Scientist: The target is CcmA from Betaproteobacteria, the ATP-binding protein of a heme ABC exporter.

Target sequence: MFSVTGLVGERNGLRLWGPLEFAVGAGEAVHLRGPNGCGKTTLLRTLAGLRPPLAGRVERGGRACSFLGHQDGLAENLPARTNLEMFAQLHGGGAGAVRRVPALMAELGVPERAVRHLSAGQRRKLALARLRLTAHPLLLLDEPFDALDAQGCAWLTALAHAHLRGGGAIVLTSHQALPAEFPACRVLDLKGGAKGGAAGGTKGGAVLGEVS

Starting binder, a 68-residue minibinder: MEDKKEEIKEIVEEIAEKNKENGVDPVWIMYLIVEKLKEHKIDIKDEKEELEVYKEIRKLLKENLKIL

Where does it sit?

Colleague: It spans the target's loop at G49 and L50, the strand around F67, the loop from Q71 to P79, and a helix bearing M86, F87 and L90. The binder's helices 2 and 3 supply most contacts. All structures and binding effects here are model predictions, so experiments could tell a different story.

Scientist: Each trial starts from the incumbent, the best design so far. What does Y31R do in the binder's helix 2?

Colleague: It is predicted to weaken binding. The tyrosine lies against target F67, D72 and G73, while the arginine variant cannot be placed reliably. A flat ring probably suits that surface better than a flexible, charged chain.

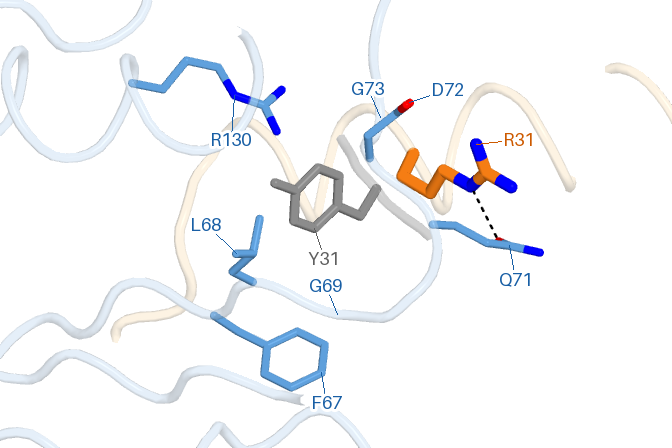
Y31R near target F67, D72 and G73, with the old side chain gray, the new one orange and target residues blue. The close-ups each come from a single predicted structure, whose polar contacts are dashed; only those that persist from model to model count as bonds in the text.

Scientist: And L32I, next door?

Colleague: The modelled interface is about as good as before. Both isomers rest on target L50, so this hydrophobic contact seems to tolerate either branching pattern. Leucine stays.

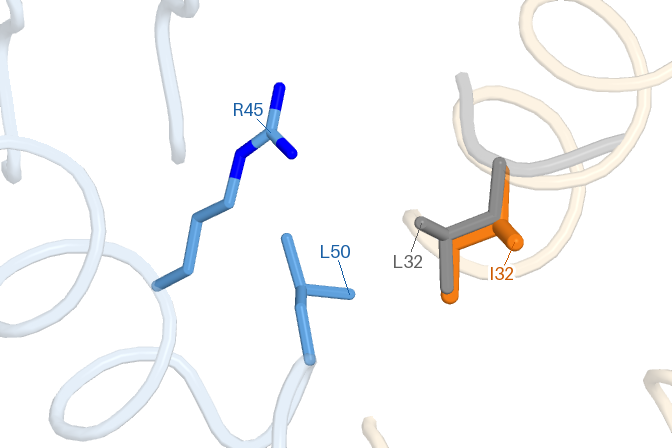
L32I beside target R45 and L50.

Scientist: What about V24I, in the loop before helix 2?

Colleague: Predicted binding is essentially unchanged. Valine sits against target L50, whereas isoleucine only grazes G49 and L50. The extra carbon appears to buy nothing, and valine remains.

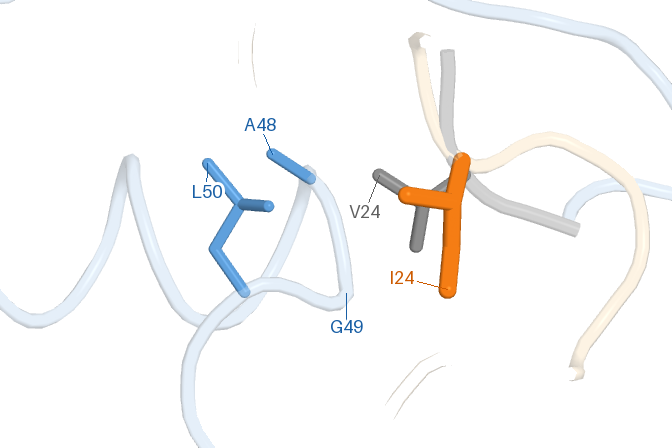
V24I with target A48, G49 and L50.

Scientist: How does M30R fare in helix 2?

Colleague: By the model, it is about as likely to bind. Methionine's contact with target L90 gives way to glancing ones with G73 through A75 and M86. Elsewhere, hydrogen bonds form to target H91, N77 and Q89 while one to E76 goes, so gains and losses may cancel. The starting design remains the incumbent.

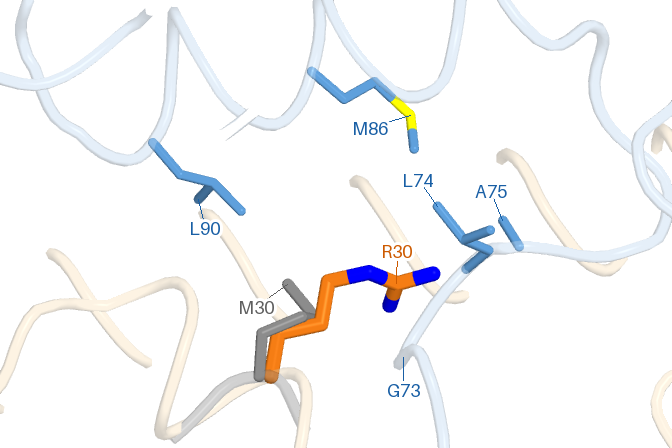
M30R among target G73, L74, A75, M86 and L90.

Scientist: Next is N22R+D25E, in helix 1 and the following loop.

Colleague: The pair is predicted to strengthen binding. Like the asparagine, binder R22 hydrogen-bonds to the target's G49 backbone. It gives up a backbone bond to R60, but bonds to the R51 backbone and lies along R51 and P52. Binder E25 loses the aspartate's hydrogen bond to target H136 and only brushes the surface. Arginine's reach may help, though neither substitution is tested alone. Both enter the incumbent.

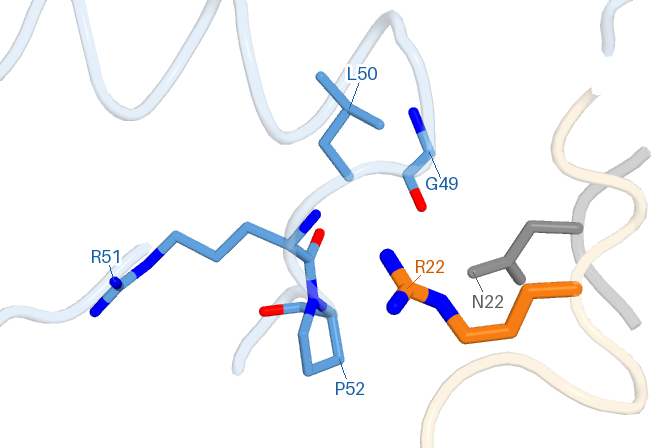
N22R alongside target G49, L50, R51 and P52.

Scientist: What happens with W28Y+Y54R, in helices 2 and 3?

Colleague: The modelled interface deteriorates. Tyrosine at 28 keeps tryptophan's contacts with target L50, S66 and F67, but loses F87 and moves its backbone-directed hydrogen bond from C65 to F67. Binder R54 retains the contact with target M86, adds A75 and bonds to the G73 backbone. Meanwhile binder R22 loses its bonds to target G49 and R51. Either substitution could be responsible, and neither is kept.

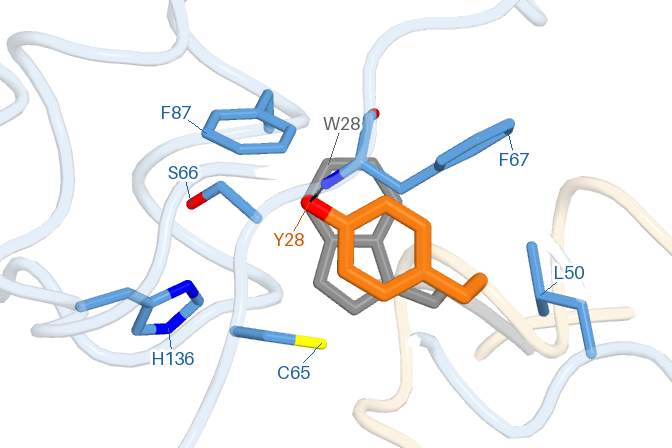
W28Y near target L50, S66, F67 and F87.

Scientist: And V27H+K55L, also in helices 2 and 3?

Colleague: This variant is less likely to bind, by the model. Binder V27 nestles against target F87, L90 and H91, while binder K55 has no lasting contact. The variant has no dependable pose, so contacts cannot tell us which substitution costs it.

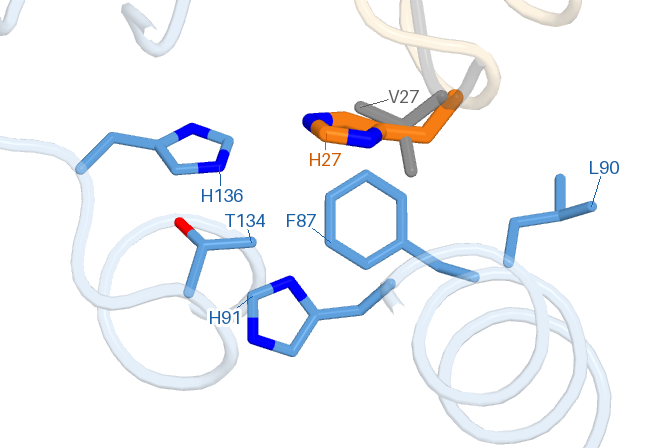
V27H with target F87, L90 and H91.

Scientist: What about E47I+E50D, both in helix 3?

Colleague: They are predicted to weaken binding greatly. Binder E47 touches target L78, and binder E50 lies against A75, N77 and L78, hydrogen-bonding to N77 and the loop's backbone. No reliable placement emerges for the variant. The shorter aspartate may not reach those partners, although isoleucine could also be at fault.

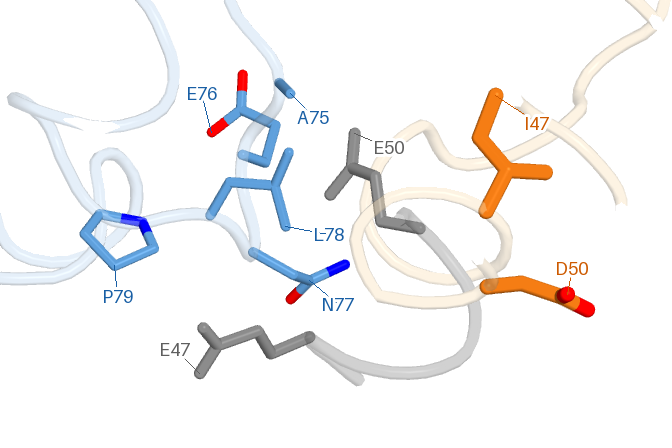
E47I+E50D laid onto the earlier design's pose, by target A75 through P79.

Scientist: What does I11V do in helix 1?

Colleague: The modelled interface improves greatly. Neither residue touches the target consistently, but the pose shifts. Binder G23 gains a backbone hydrogen bond to target R60, and binder V24 and E25 settle against target L50 and S66, respectively. Binder R22 lets go of target R51, and binder W28 loses its bond to target C65. Removing a methyl group may alter how the helices pack, though that is only an inference. V11 joins the incumbent.

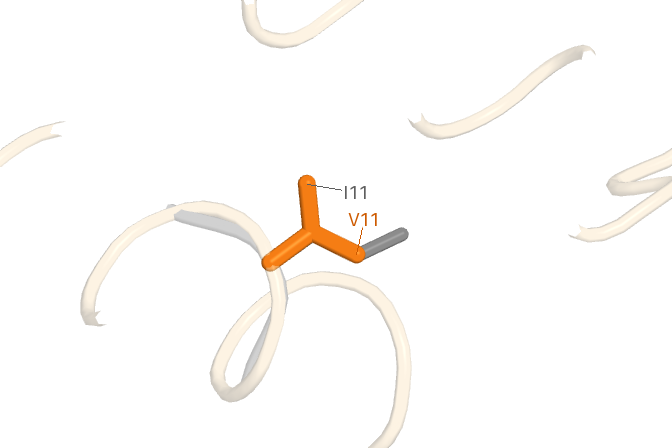
I11V with the old binder laid onto the new pose and no target residue close enough to draw.

Scientist: And W28Y by itself, on this incumbent?

Colleague: The model makes it far less likely to bind. Binder W28 now spans target L50, F67 and Q71 through G73, and hydrogen-bonds to the F67 backbone. The tyrosine variant has no trustworthy pose. This isolates the substitution and suggests that the indole's breadth and its NH donor are hard to replace.

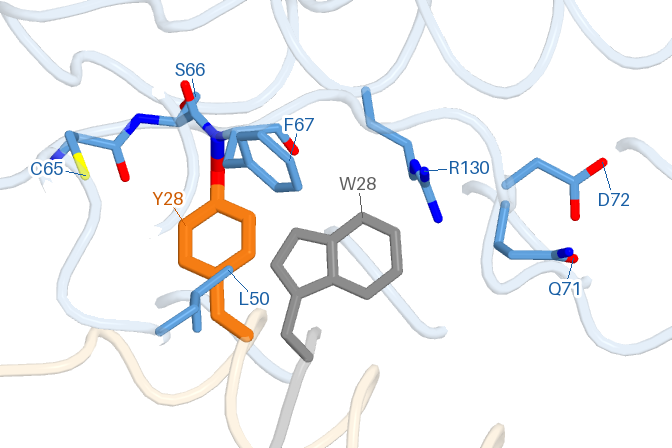
W28Y near target L50, F67, Q71 and D72.

Scientist: Now E25S+L68F, in the loop and at the binder's C-terminus?

Colleague: The modelled interface deteriorates sharply. Binder E25 contacts target S66, H91 and H136 and bonds to the F67 backbone, while binder L68 just skims target L90 and H91. The variant's placement is uncertain. Serine may be too short, or phenylalanine too bulky.

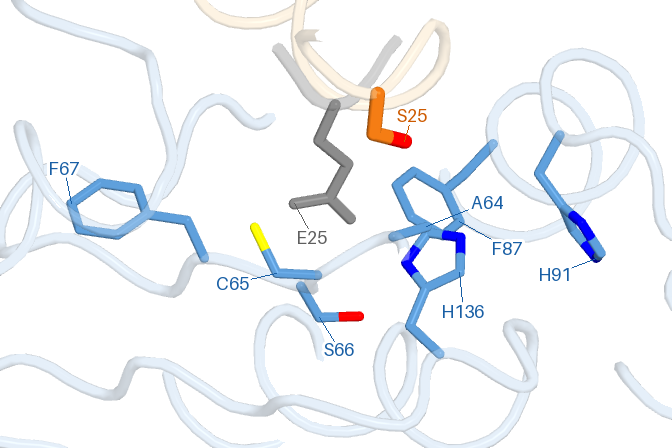
E25S among target S66, F67, H91 and H136.

Scientist: How about I44Y+Y54D, in the loop before helix 3 and in that helix?

Colleague: Predicted binding is much weaker. The binder adopts a different pose. Its Y44 hydrogen-bonds to target N77, which isoleucine only grazed, and rests on R116. Binder D54 trades tyrosine's contacts with target A75 and M86 for N77 and a salt bridge to R116. New polar contacts apparently do not make up for leaving the earlier arrangement.

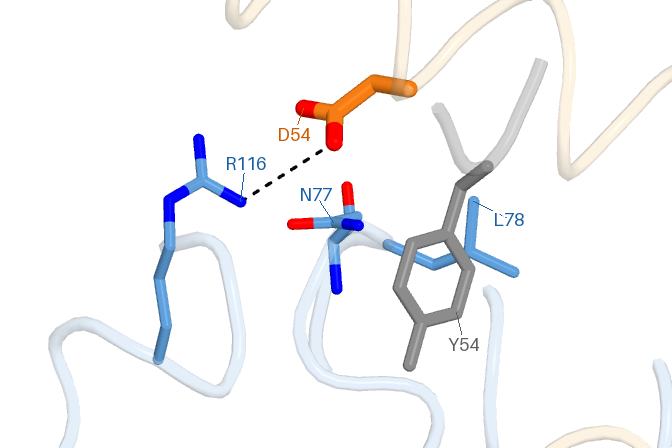
Y54D near target N77, L78 and R116, with the old binder laid onto the new pose.

Scientist: And R22T+K55L, in helices 1 and 3?

Colleague: Together they make binding much less likely, by the model. Threonine loses arginine's hydrogen bond to the target's G49 backbone, and position 55 still makes no steady contact. The pose shifts, breaking the bonds from binder G23 and E25 to target R60 and F67, despite new packing on F87 and L90. Threonine's short reach is a plausible cause, but K55L could act indirectly.

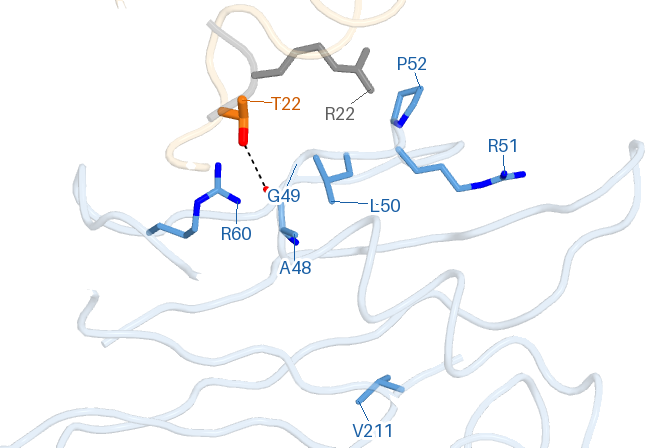
R22T with target G49, R51, P52 and R60.

Scientist: Back in the loop, what does V24Y do?

Colleague: It is predicted to weaken binding severely. Valine fits against target G49 and L50, and with tyrosine the model finds no convincing pose. Since isoleucine was tolerated on the starting design, the spot may accept a modest aliphatic group but lack room for a ring.

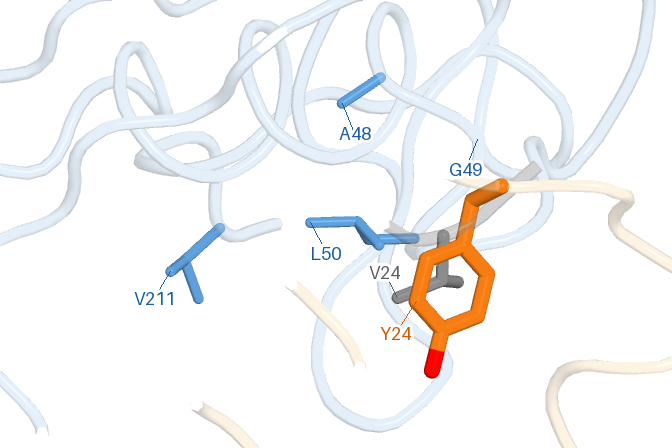
V24Y beside target A48, G49 and L50.

Scientist: What about E47Q+L51P in helix 3?

Colleague: The modelled interface deteriorates greatly. Binder E47 and L51 lie against target P79 and L78, respectively, and the variant cannot be positioned reliably. Proline lacks the backbone NH a helix needs, making it the likelier culprit, though the lost charge at 47 is not tested separately.

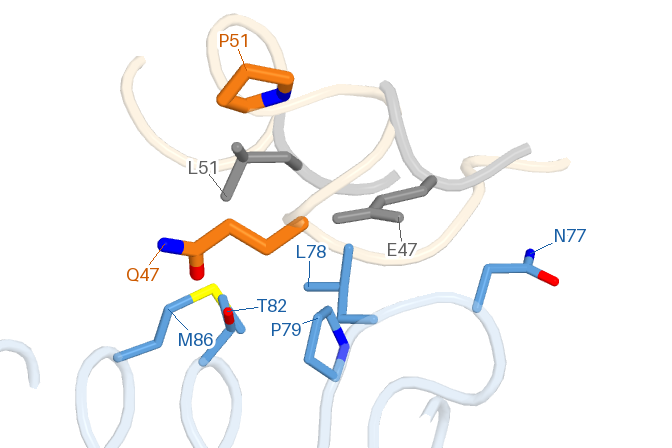
E47Q+L51P laid onto the earlier design's pose, near target L78, P79 and M86.

Scientist: And E50D+L61V, in the same helix?

Colleague: By the model, that design is far less likely to bind. Binder E50 hydrogen-bonds to the side chain and backbone of target N77, whereas binder L61 hardly reaches target L90. No dependable pose results. Both variants carrying E50D fare badly, which suggests glutamate's length matters, although each has a second substitution.

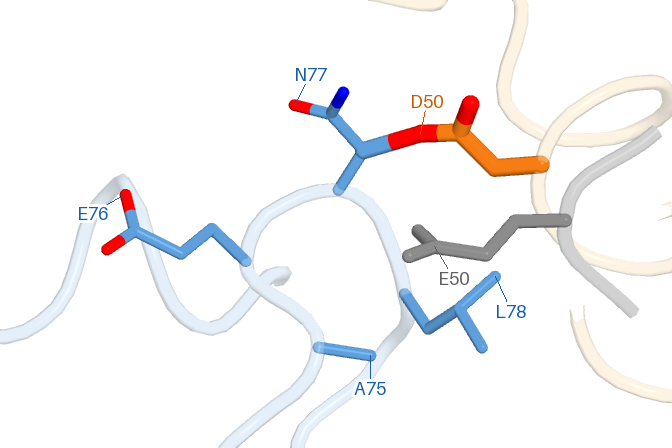
E50D by target A75, E76, N77 and L78.

Scientist: How does K18N+M30W fare, in helices 1 and 2?

Colleague: The pair is predicted to weaken binding substantially. Position 18 has no stable contact either way. Tryptophan keeps methionine's contact with target L90 and adds M86, but the pose shifts, and binder E25 leaves target S66, F67 and H91. The bulky ring may displace the binder, or asparagine may unsettle helix 1.

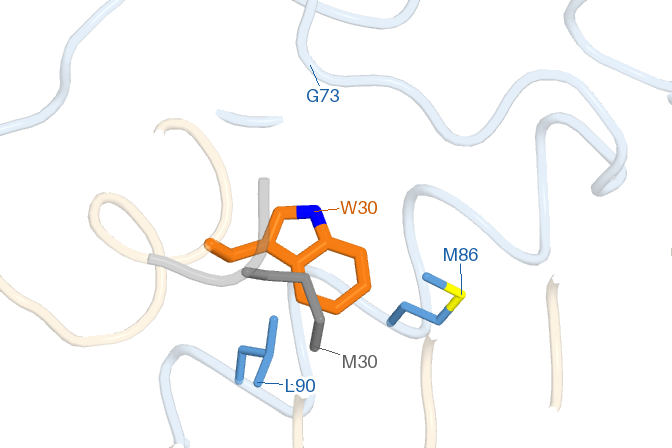
M30W with target G73, M86 and L90.

Scientist: What about V27H+Y54R, in helices 2 and 3?

Colleague: The modelled interface improves. Binder H27 keeps valine's contact with target F87 and its backbone bond to H91. It also packs against G73 and R130 and hydrogen-bonds to R130 and the D72 backbone, which valine's side chain cannot do. Binder R54 covers target A75 and M86 as tyrosine did, presumably with its aliphatic stem. Each substitution appeared in an unfavorable pair before I11V, so partner or pose may matter. Neither gets sole credit, and both are kept.

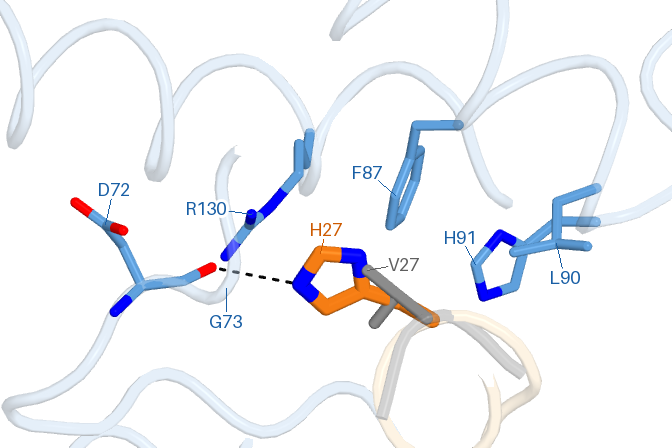
V27H among target D72, G73, F87, H91 and R130.

Scientist: Which design comes out best overall?

Colleague: The one carrying I11V+N22R+D25E+V27H+Y54R. It is predicted to bind far more strongly than the start, and the model is confident about its interface.

Final sequence: MEDKKEEIKEVVEEIAEKNKERGVEPHWIMYLIVEKLKEHKIDIKDEKEELEVRKEIRKLLKENLKIL

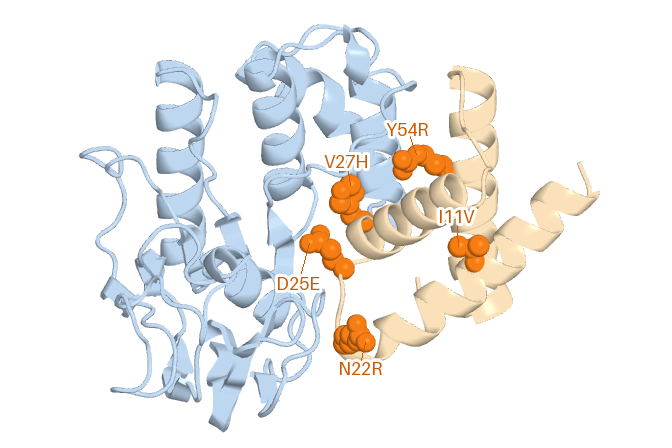
The final complex, with the target pale blue, the binder pale orange and side chains that differ from the start as orange spheres.

Scientist: So what does this target want from a binder?

Colleague: The predictions favor aromatics in helix 2: binder W28 against target L50 and F67, and binder Y31 against target Q71 and G73. They favor a small aliphatic residue at 24 by target G49 and L50, and valine at 11, which seems to act indirectly.

With less certainty, since the evidence comes from pairs, they favor long side chains at 22 and 25, histidine at 27 reaching target D72 and R130, glutamate at 50 bonding to target N77, leucine at 51 on target L78, and a side chain at 54 long enough to cover target A75 and M86.

They disfavor tyrosine at 24 or 28 and arginine at 31. More tentatively, they argue against aspartate at 50 or 54, tryptophan at 30, and proline within helix 3.